# A helical minibinder on secondary thiamine-phosphate synthase

The surface this binder covers on a bacterial secondary thiamine-phosphate synthase enzyme runs from a group of strands to a neighboring helical patch. Much of it is nonpolar, with polar side chains and backbone groups available for hydrogen bonds. The binder, 73 residues long, lays two helices across it.

Target sequence: MEPMLFKTHGKREILDITDSIQKRLSSRAAGSGICFLNVLHTTAALTTADLDPGTDLDMLDAFEAMVPHLHYRHPHNPEHVPDHILSALIGTAVTIPCSQGQLVLGTWQRIILVELDGPRTRQVVCNFLPLPD

Starting binder: SEERELYRLVGRFGEALLASLEGRIAYFRQMIAINAADGSKKGKYLKAVYENFLRKAQQNKRYTKMLIAFADS

The predicted pose of the binder on its target:
């Protein structure tokens, strides 16, 4: 399937791509099966998160909090977050069941694309494995 | 057949993702334990951050196992 393109506008950014993924599955008449997503870049990440209003900033703060152990070795450097390490810890692929064309997600659960080195255009591959009969 | 070959490729990708998730889960569990022993406000915060990452990784692992199982069927 052709990759989906998402434009980011900041150095660090969280995009909720759930509705875009759902629309792609619907446009392909996807039934029941397993949706399987990956981002093609090592300076971006792909995961799920609960996105209550205002929690996107909390997510970015969480990513920054994971990095201070690395900065202890560089006392004069500005805070610098190794993009590829965060990408590896957050992940670049996620698997989500699909039931009768609908992604199986929790009430607040969203699919997020995490930009670690923007602004850029990011490619996400959306694949679907139908249930065998 | 071409369909069976596709399922094998999806299965191999699923196995690679599963291995990555298992490594991350082990790491997150270690970080939870370290930060639980810390007891400071920062330790409590980081423990919660890693608990959240652990829950997401565990869910992804469950669904990735489903992907692998379908690919084998």
């Amino acid at each position: 399937m052709e990759p989906m393109l998402f434009k980011t506008h900041g150095k660090r950014e969280i995009l909720d791509i759930t509705d875009s993924i759902q629309k792609r599955l619907s446009s392909r008449a996807a039934g029941s099966g397993i949706c399987f997503l990956n981002v093609l870049h090592t300076t971006a990440a792909l995961t799920t998160a609960d996105l209550d209003p205002g929690t996107d900033l909390d997510m970015l703060d969480a990513f920054e909090a994971m990095v201070p152990h690395l900065h202890y070795r560089h006392p004069h450097n500005p805070e610098h977050v190794p993009d590829h390490i965060l990408s590896a810890l957050i992940g670049t692929a996620v698997t989500i069941p699909c039931s009768q064309g609908q992604l199986v997600l929790g009430t607040w659960q969203r699919i997020i694309l995490v930009e670690l080195d923007g602004p850029r255009t990011r490619q996400v591959v959306c694949n679907f494995l139908p249930l065998p009969d | 057949s071409e369909e069976r070959e596709l399922y094998r490729l999806v299965g191999r990708f699923g196995e690679a993702l599963l291995a990555s998730l298992e490594g991350r889960i082990a790491y997150f569990r270690q970080m939870i334990a370290i930060n639980a022993a810390d007891g400071s406000k920062k330790g409590k915060y980081l423990k919660a951050v890693y608990e959240n990452f652990l829950r997401k990784a565990q869910q992804n692992k469950r669904y990735t196992k489903m992907l692998i199982a379908f690919a084998d069927s």

All structures here are computer models, and every effect on binding is predicted from them rather than measured. Each trial makes one substitution in the parent sequence, the best binder up to that point.

## The second helix along the target

Binder L67 lies against I34, F36 and L129 on the target's strands. What happens if L67V shortens it by one carbon? Computed binding goes down sharply, and the parent sequence stays. The variant cannot be placed reliably on the target, so we can only infer that valine lacks the reach to cover this patch.

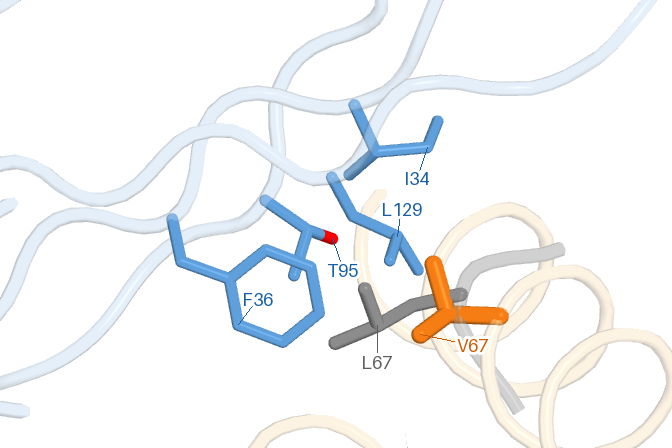
L67V beside target I34, F36, T95 and L129, with the old side chain in gray, the new one in orange and target residues in blue. Each close-up shows one of several predicted models, with close polar atoms joined by dashes; the text goes by what most predictions agree on, which may be fewer bonds.

Toward the other end of this helix, binder L46 rests on target A65. How does the same exchange, L46V, fare here? It is predicted to be strongly deleterious, and no dependable binding arrangement emerges. Alanine offers only a methyl group, so the binder may need leucine's length to meet it. Valine is also less suited to a helix.

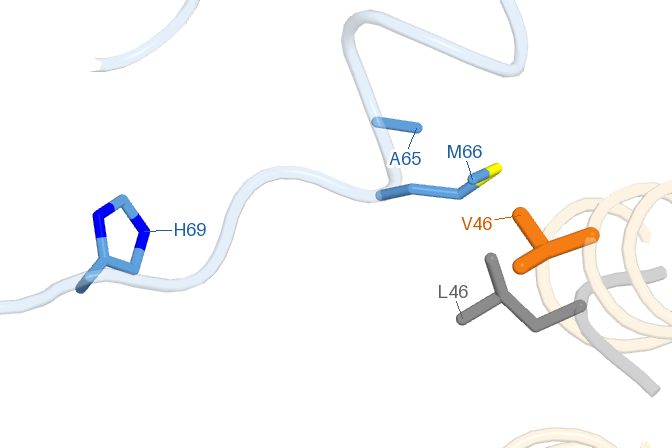
L46V with target A65, M66 and H69.

Binder K56 donates a hydrogen bond to the backbone of target T48. What does an aromatic ring do in its place, as in K56Y? The substitution is expected to hurt. Tyrosine lies against target T48 and A49 and bonds to the backbone of D50, while binder R55 gains a salt bridge to that same aspartate. These additions apparently do not make up for lysine's original bond or its charge.

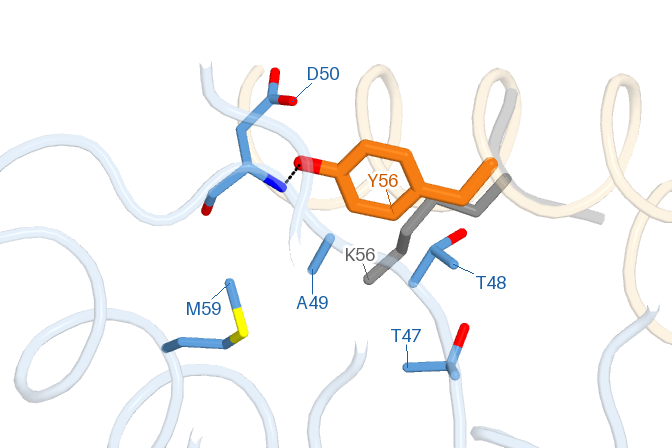
K56Y among target T47, T48, A49, D50 and M59.

## Nonpolar contacts on the helical patch and strands

On the binder's first helix, F28 only grazes target L89. Does it matter if F28M replaces the ring with a flexible chain? It does: computed binding falls steeply. Methionine still only brushes L89. Elsewhere, binder K56 settles against target T48 and A49, and binder F13 loses target N38. These shifts do not readily explain so large an effect.

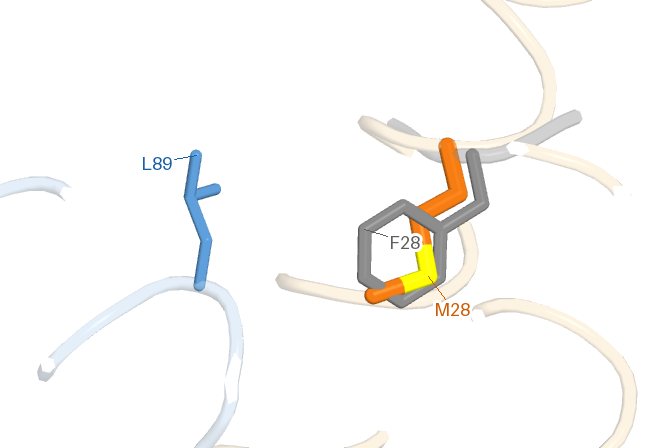
F28M next to target L89.

Return to binder L67, on target I34, F36 and L129. What should we expect from a larger residue, L67Y? This is predicted to be highly deleterious. Tyrosine keeps those partners and adds target T95, while binder F13 loses target N38. Since both a smaller and a larger residue fare poorly, leucine's shape probably matters more than the extent of contact.

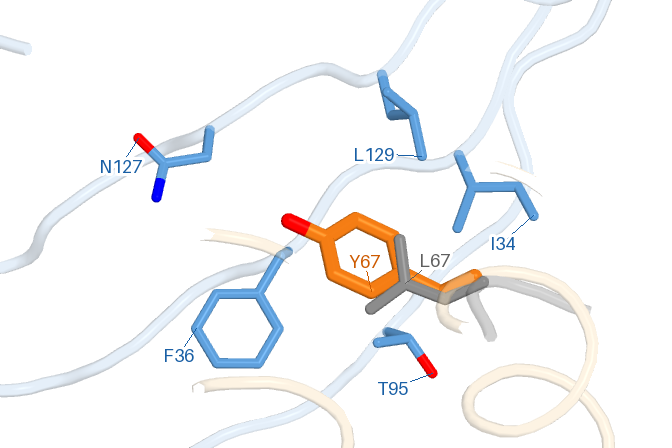
L67Y with target I34, F36, T95, N127 and L129.

Binder F53 sits against target F63, M66 and I90. How does this cluster respond to the small amide of F53N? The substitution is expected to hurt badly, and the binder's position becomes uncertain. A likely reason is that asparagine removes a broad nonpolar surface and puts a polar group among side chains that offer it little hydrogen bonding.

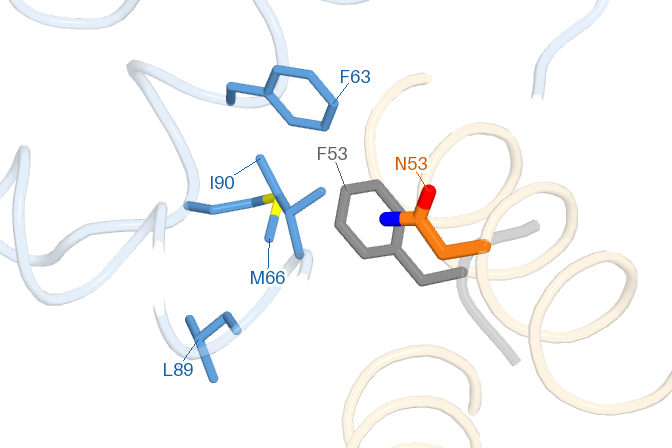
F53N with target F63, M66, L89 and I90.

Consider again binder F28, at the edge of target L89. What about a branched hydrocarbon, F28I? Computed binding drops far below that of the parent sequence, with no trustworthy placement on the target. Neither methionine nor isoleucine can stand in for the ring, so being nonpolar seems insufficient. Phenylalanine may help hold the binder's own helices in position.

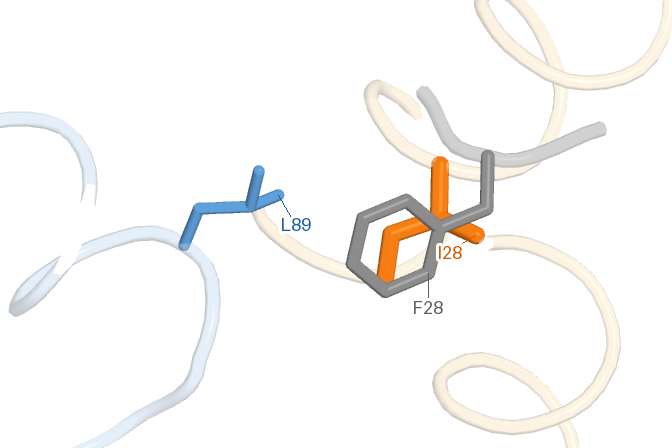
F28I alongside target L89.

Near the binder's C terminus, F70 touches target I34, L131 and P132. What follows when F70L trades this ring for leucine? The substitution is predicted to be strongly beneficial, and it joins the parent sequence. Leucine keeps target I34 and L131, gives up P132 and gains L129. The smaller side chain plausibly fits more comfortably against the strands.

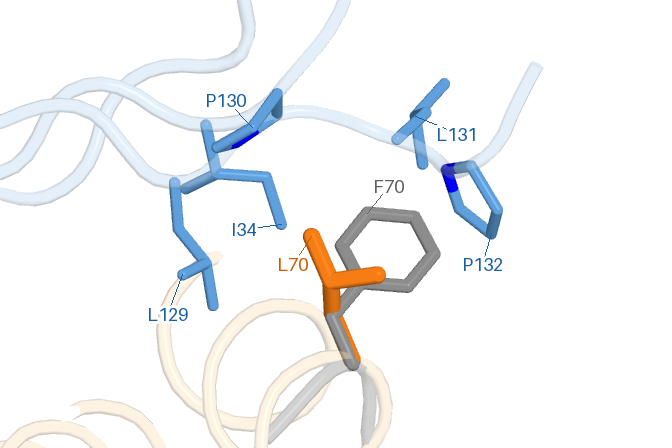
F70L among target I34, L129, P130, L131 and P132.

## The first helix against the target

Binder F13 spans target F36, N38 and A93. With L70 now in place, how does F13V do? Computed binding goes down by a wide margin. Valine retains only F36. Binder V10 shifts from target F36 to L129, binder L17 picks up F36, and binder L70 reaches target P132. The short side chain may leave a gap that this rearrangement cannot fill.

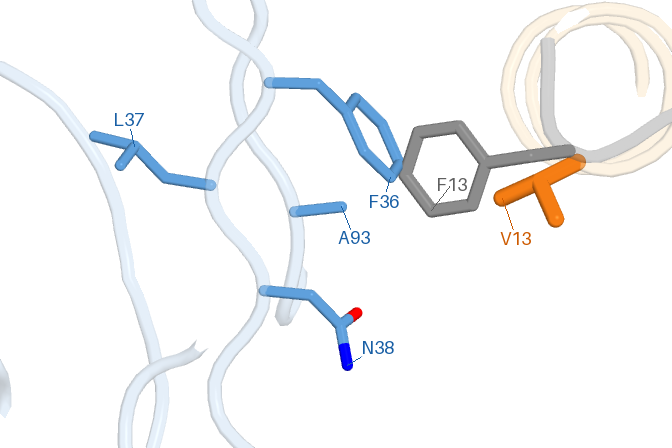
F13V with target F36, L37, N38 and A93.

Binder R24 lies along target L89 and hydrogen bonds to the backbone of I90. Tyrosine can also pack and donate a hydrogen bond, so what does R24Y bring? It is expected to hurt greatly, and the model finds no convincing bound position. A rigid ring probably cannot deliver its donor to the spot that flexible arginine reaches.

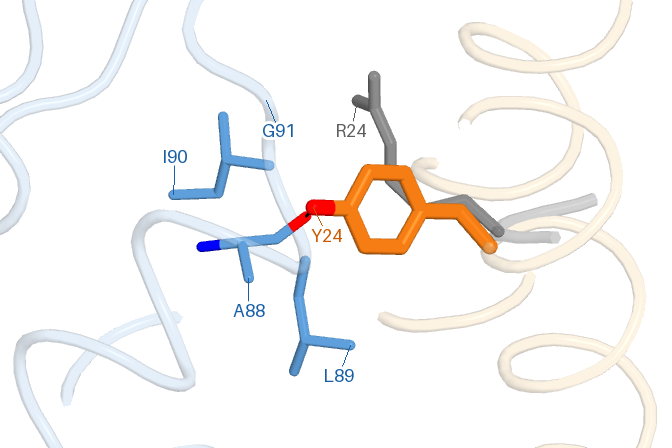
R24Y near target A88, L89, I90 and G91.

## The strands around target I34 and T95

In the current parent sequence, binder L67 touches target T95 as well as I34, F36 and L129. Does L67V behave differently with leucine at position 70? No, it is again predicted to be strongly deleterious. Valine holds only I34, and binder L70 loses its own contact with that residue, which supports the idea that reach matters. Binder Y7 gains a bond to the backbone of target P130 and binder V10 meets target L129, evidently without compensating.

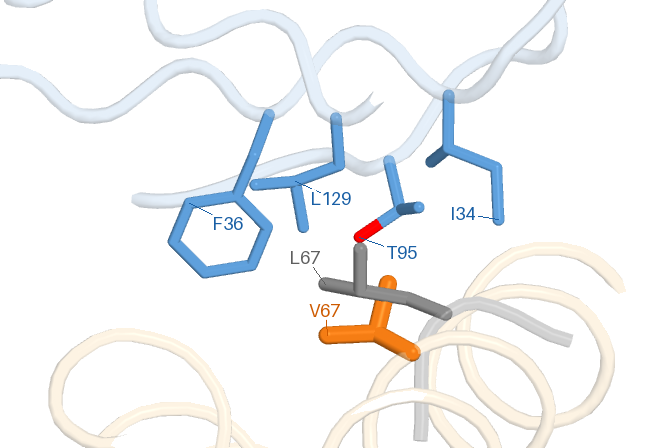
L67V with target I34, F36, T95 and L129.

Binder T64 hydrogen bonds to target T95. What if T64S keeps the hydroxyl and removes the methyl group? Computed binding declines severely. The complex is too uncertain to show whether the bond survives. Threonine's methyl may orient the hydroxyl or fill a small space beside it, and serine would do neither.

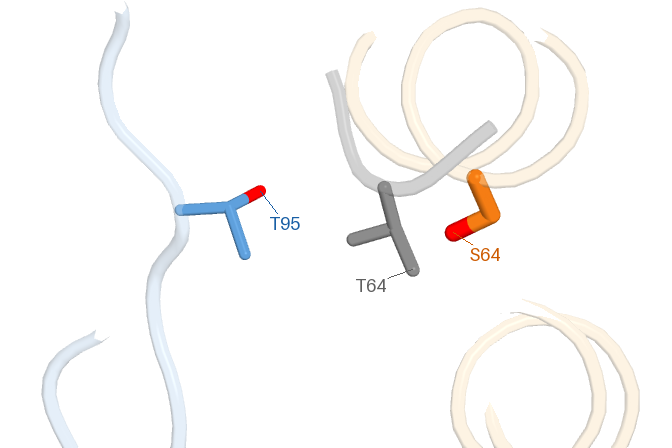
T64S beside target T95.

Binder L70 now rests on target I34, L129 and L131. Does moving its branch point, through L70I, make a difference? The substitution is predicted to be about neutral, so leucine stays. Isoleucine keeps these partners and adds target P132. Binder N60 and T64 gain hydrogen bonds with target T95, while binder L67 loses touch with it. Position 70 seems to suit either aliphatic shape better than the original ring, with or without the P132 contact.

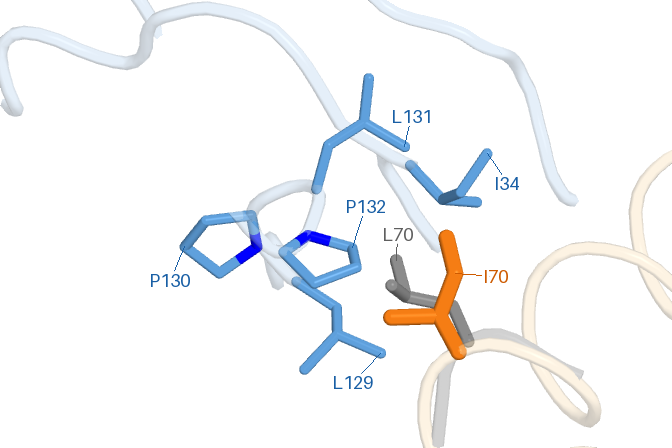
L70I among target I34, L129, P130, L131 and P132.

## Across the middle of the interface

Binder Q59 forms a hydrogen bond with target Q109. How does another polar residue serve, in Q59H? It is expected to hurt substantially. Histidine makes no lasting contact with the target. Binder Y45 gains target A62 and binder N60 adds bonds to target T95, which binder L67 no longer touches. Glutamine's length and amide geometry are probably what allow it to meet Q109.

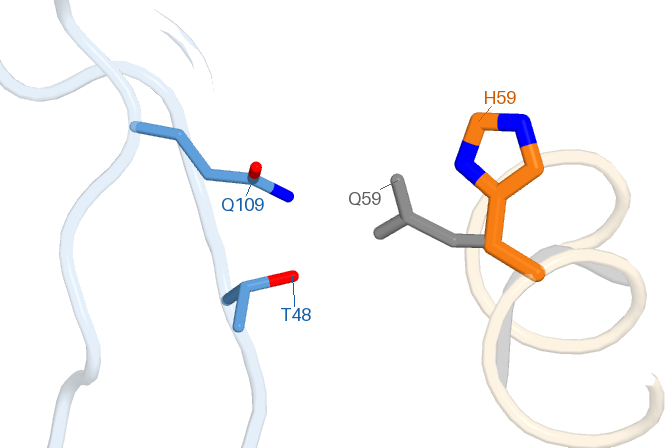
Q59H with target T48 and Q109.

Binder Y50 leans on target M66. What is the effect of Y50S, which offers a hydroxyl without the ring? Computed binding goes down. Serine has no consistent partner on the target, although binder F28 now meets target M66 and binder K56 lies against target T48. The useful part of tyrosine is likely its ring, since aromatic surfaces pair well with methionine.

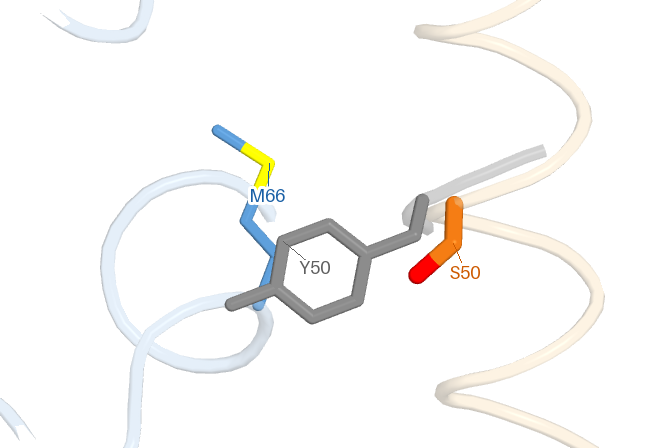
Y50S next to target M66.

Recall that binder R24 both covers target L89 and bonds to the backbone of I90. What happens with a purely nonpolar residue, R24I? The substitution is predicted to be very deleterious, and no well-defined complex results. Isoleucine's side chain cannot make the hydrogen bond. Together with the tyrosine trial, this suggests that the site needs a long, flexible stem ending in a donor.

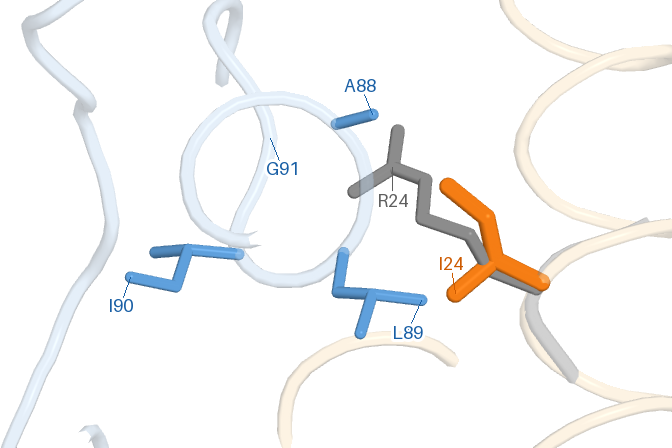
R24I, laid onto the pose of the parent sequence, with target A88, L89, I90 and G91.

Binder F13 still covers target F36, N38 and A93. Where does a long, unbranched side chain, F13M, take us? Computed binding goes up, and M13 enters the parent sequence. Methionine touches only F36. Binder V10 moves from target F36 to N127 and L129, and binder Y7 bonds to the backbone of target P130. Valine at position 13 also touches only F36, so the direct contacts do not explain the difference. Methionine may fill space that valine leaves empty while letting the helix settle more freely than phenylalanine does.

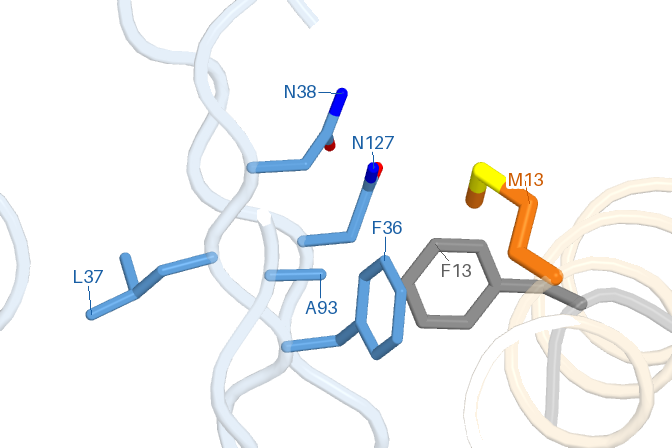
F13M with target F36, L37, N38, A93 and N127.

## The interface as a whole

The best design of the series carries F70L and F13M, and its predicted binding is far better than that of the starting binder.

Final binder: SEERELYRLVGRMGEALLASLEGRIAYFRQMIAINAADGSKKGKYLKAVYENFLRKAQQNKRYTKMLIALADS

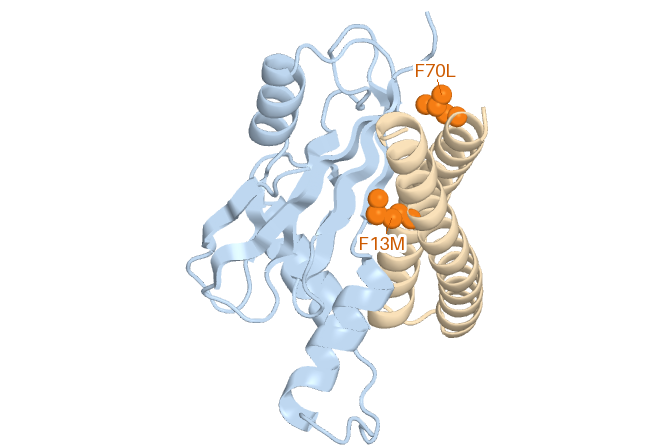
The whole final complex, with the target in pale blue, the binder in pale orange and the side chains changed by F13M and F70L as orange spheres.

What, then, does this target want? On the strands around target I34, F36 and L129, the predictions favor nonpolar side chains of closely matched size: leucine at binder position 67, leucine or isoleucine at 70, and methionine at 13. On the helical patch around target F63, A65 and M66, they favor binder L46 and the rings of F53 and Y50. Binder F28 is also best kept aromatic, even though its contact with the target is marginal at the start.

Among the binder's polar residues, the predictions favor R24 and K56 reaching the target backbone at I90 and T48, Q59 pairing with target Q109, and T64 with target T95. Binder N60 also bonds to the backbone of the target's strands, though no trial tests it.

The models argue against valine at binder positions 13, 46 and 67, tyrosine at 24, 56 and 67, and small polar residues in place of the rings at 50 and 53. They also discourage replacing the hydrogen-bonding side chains at 24, 59 and 64, even with a relative as close as serine is to threonine.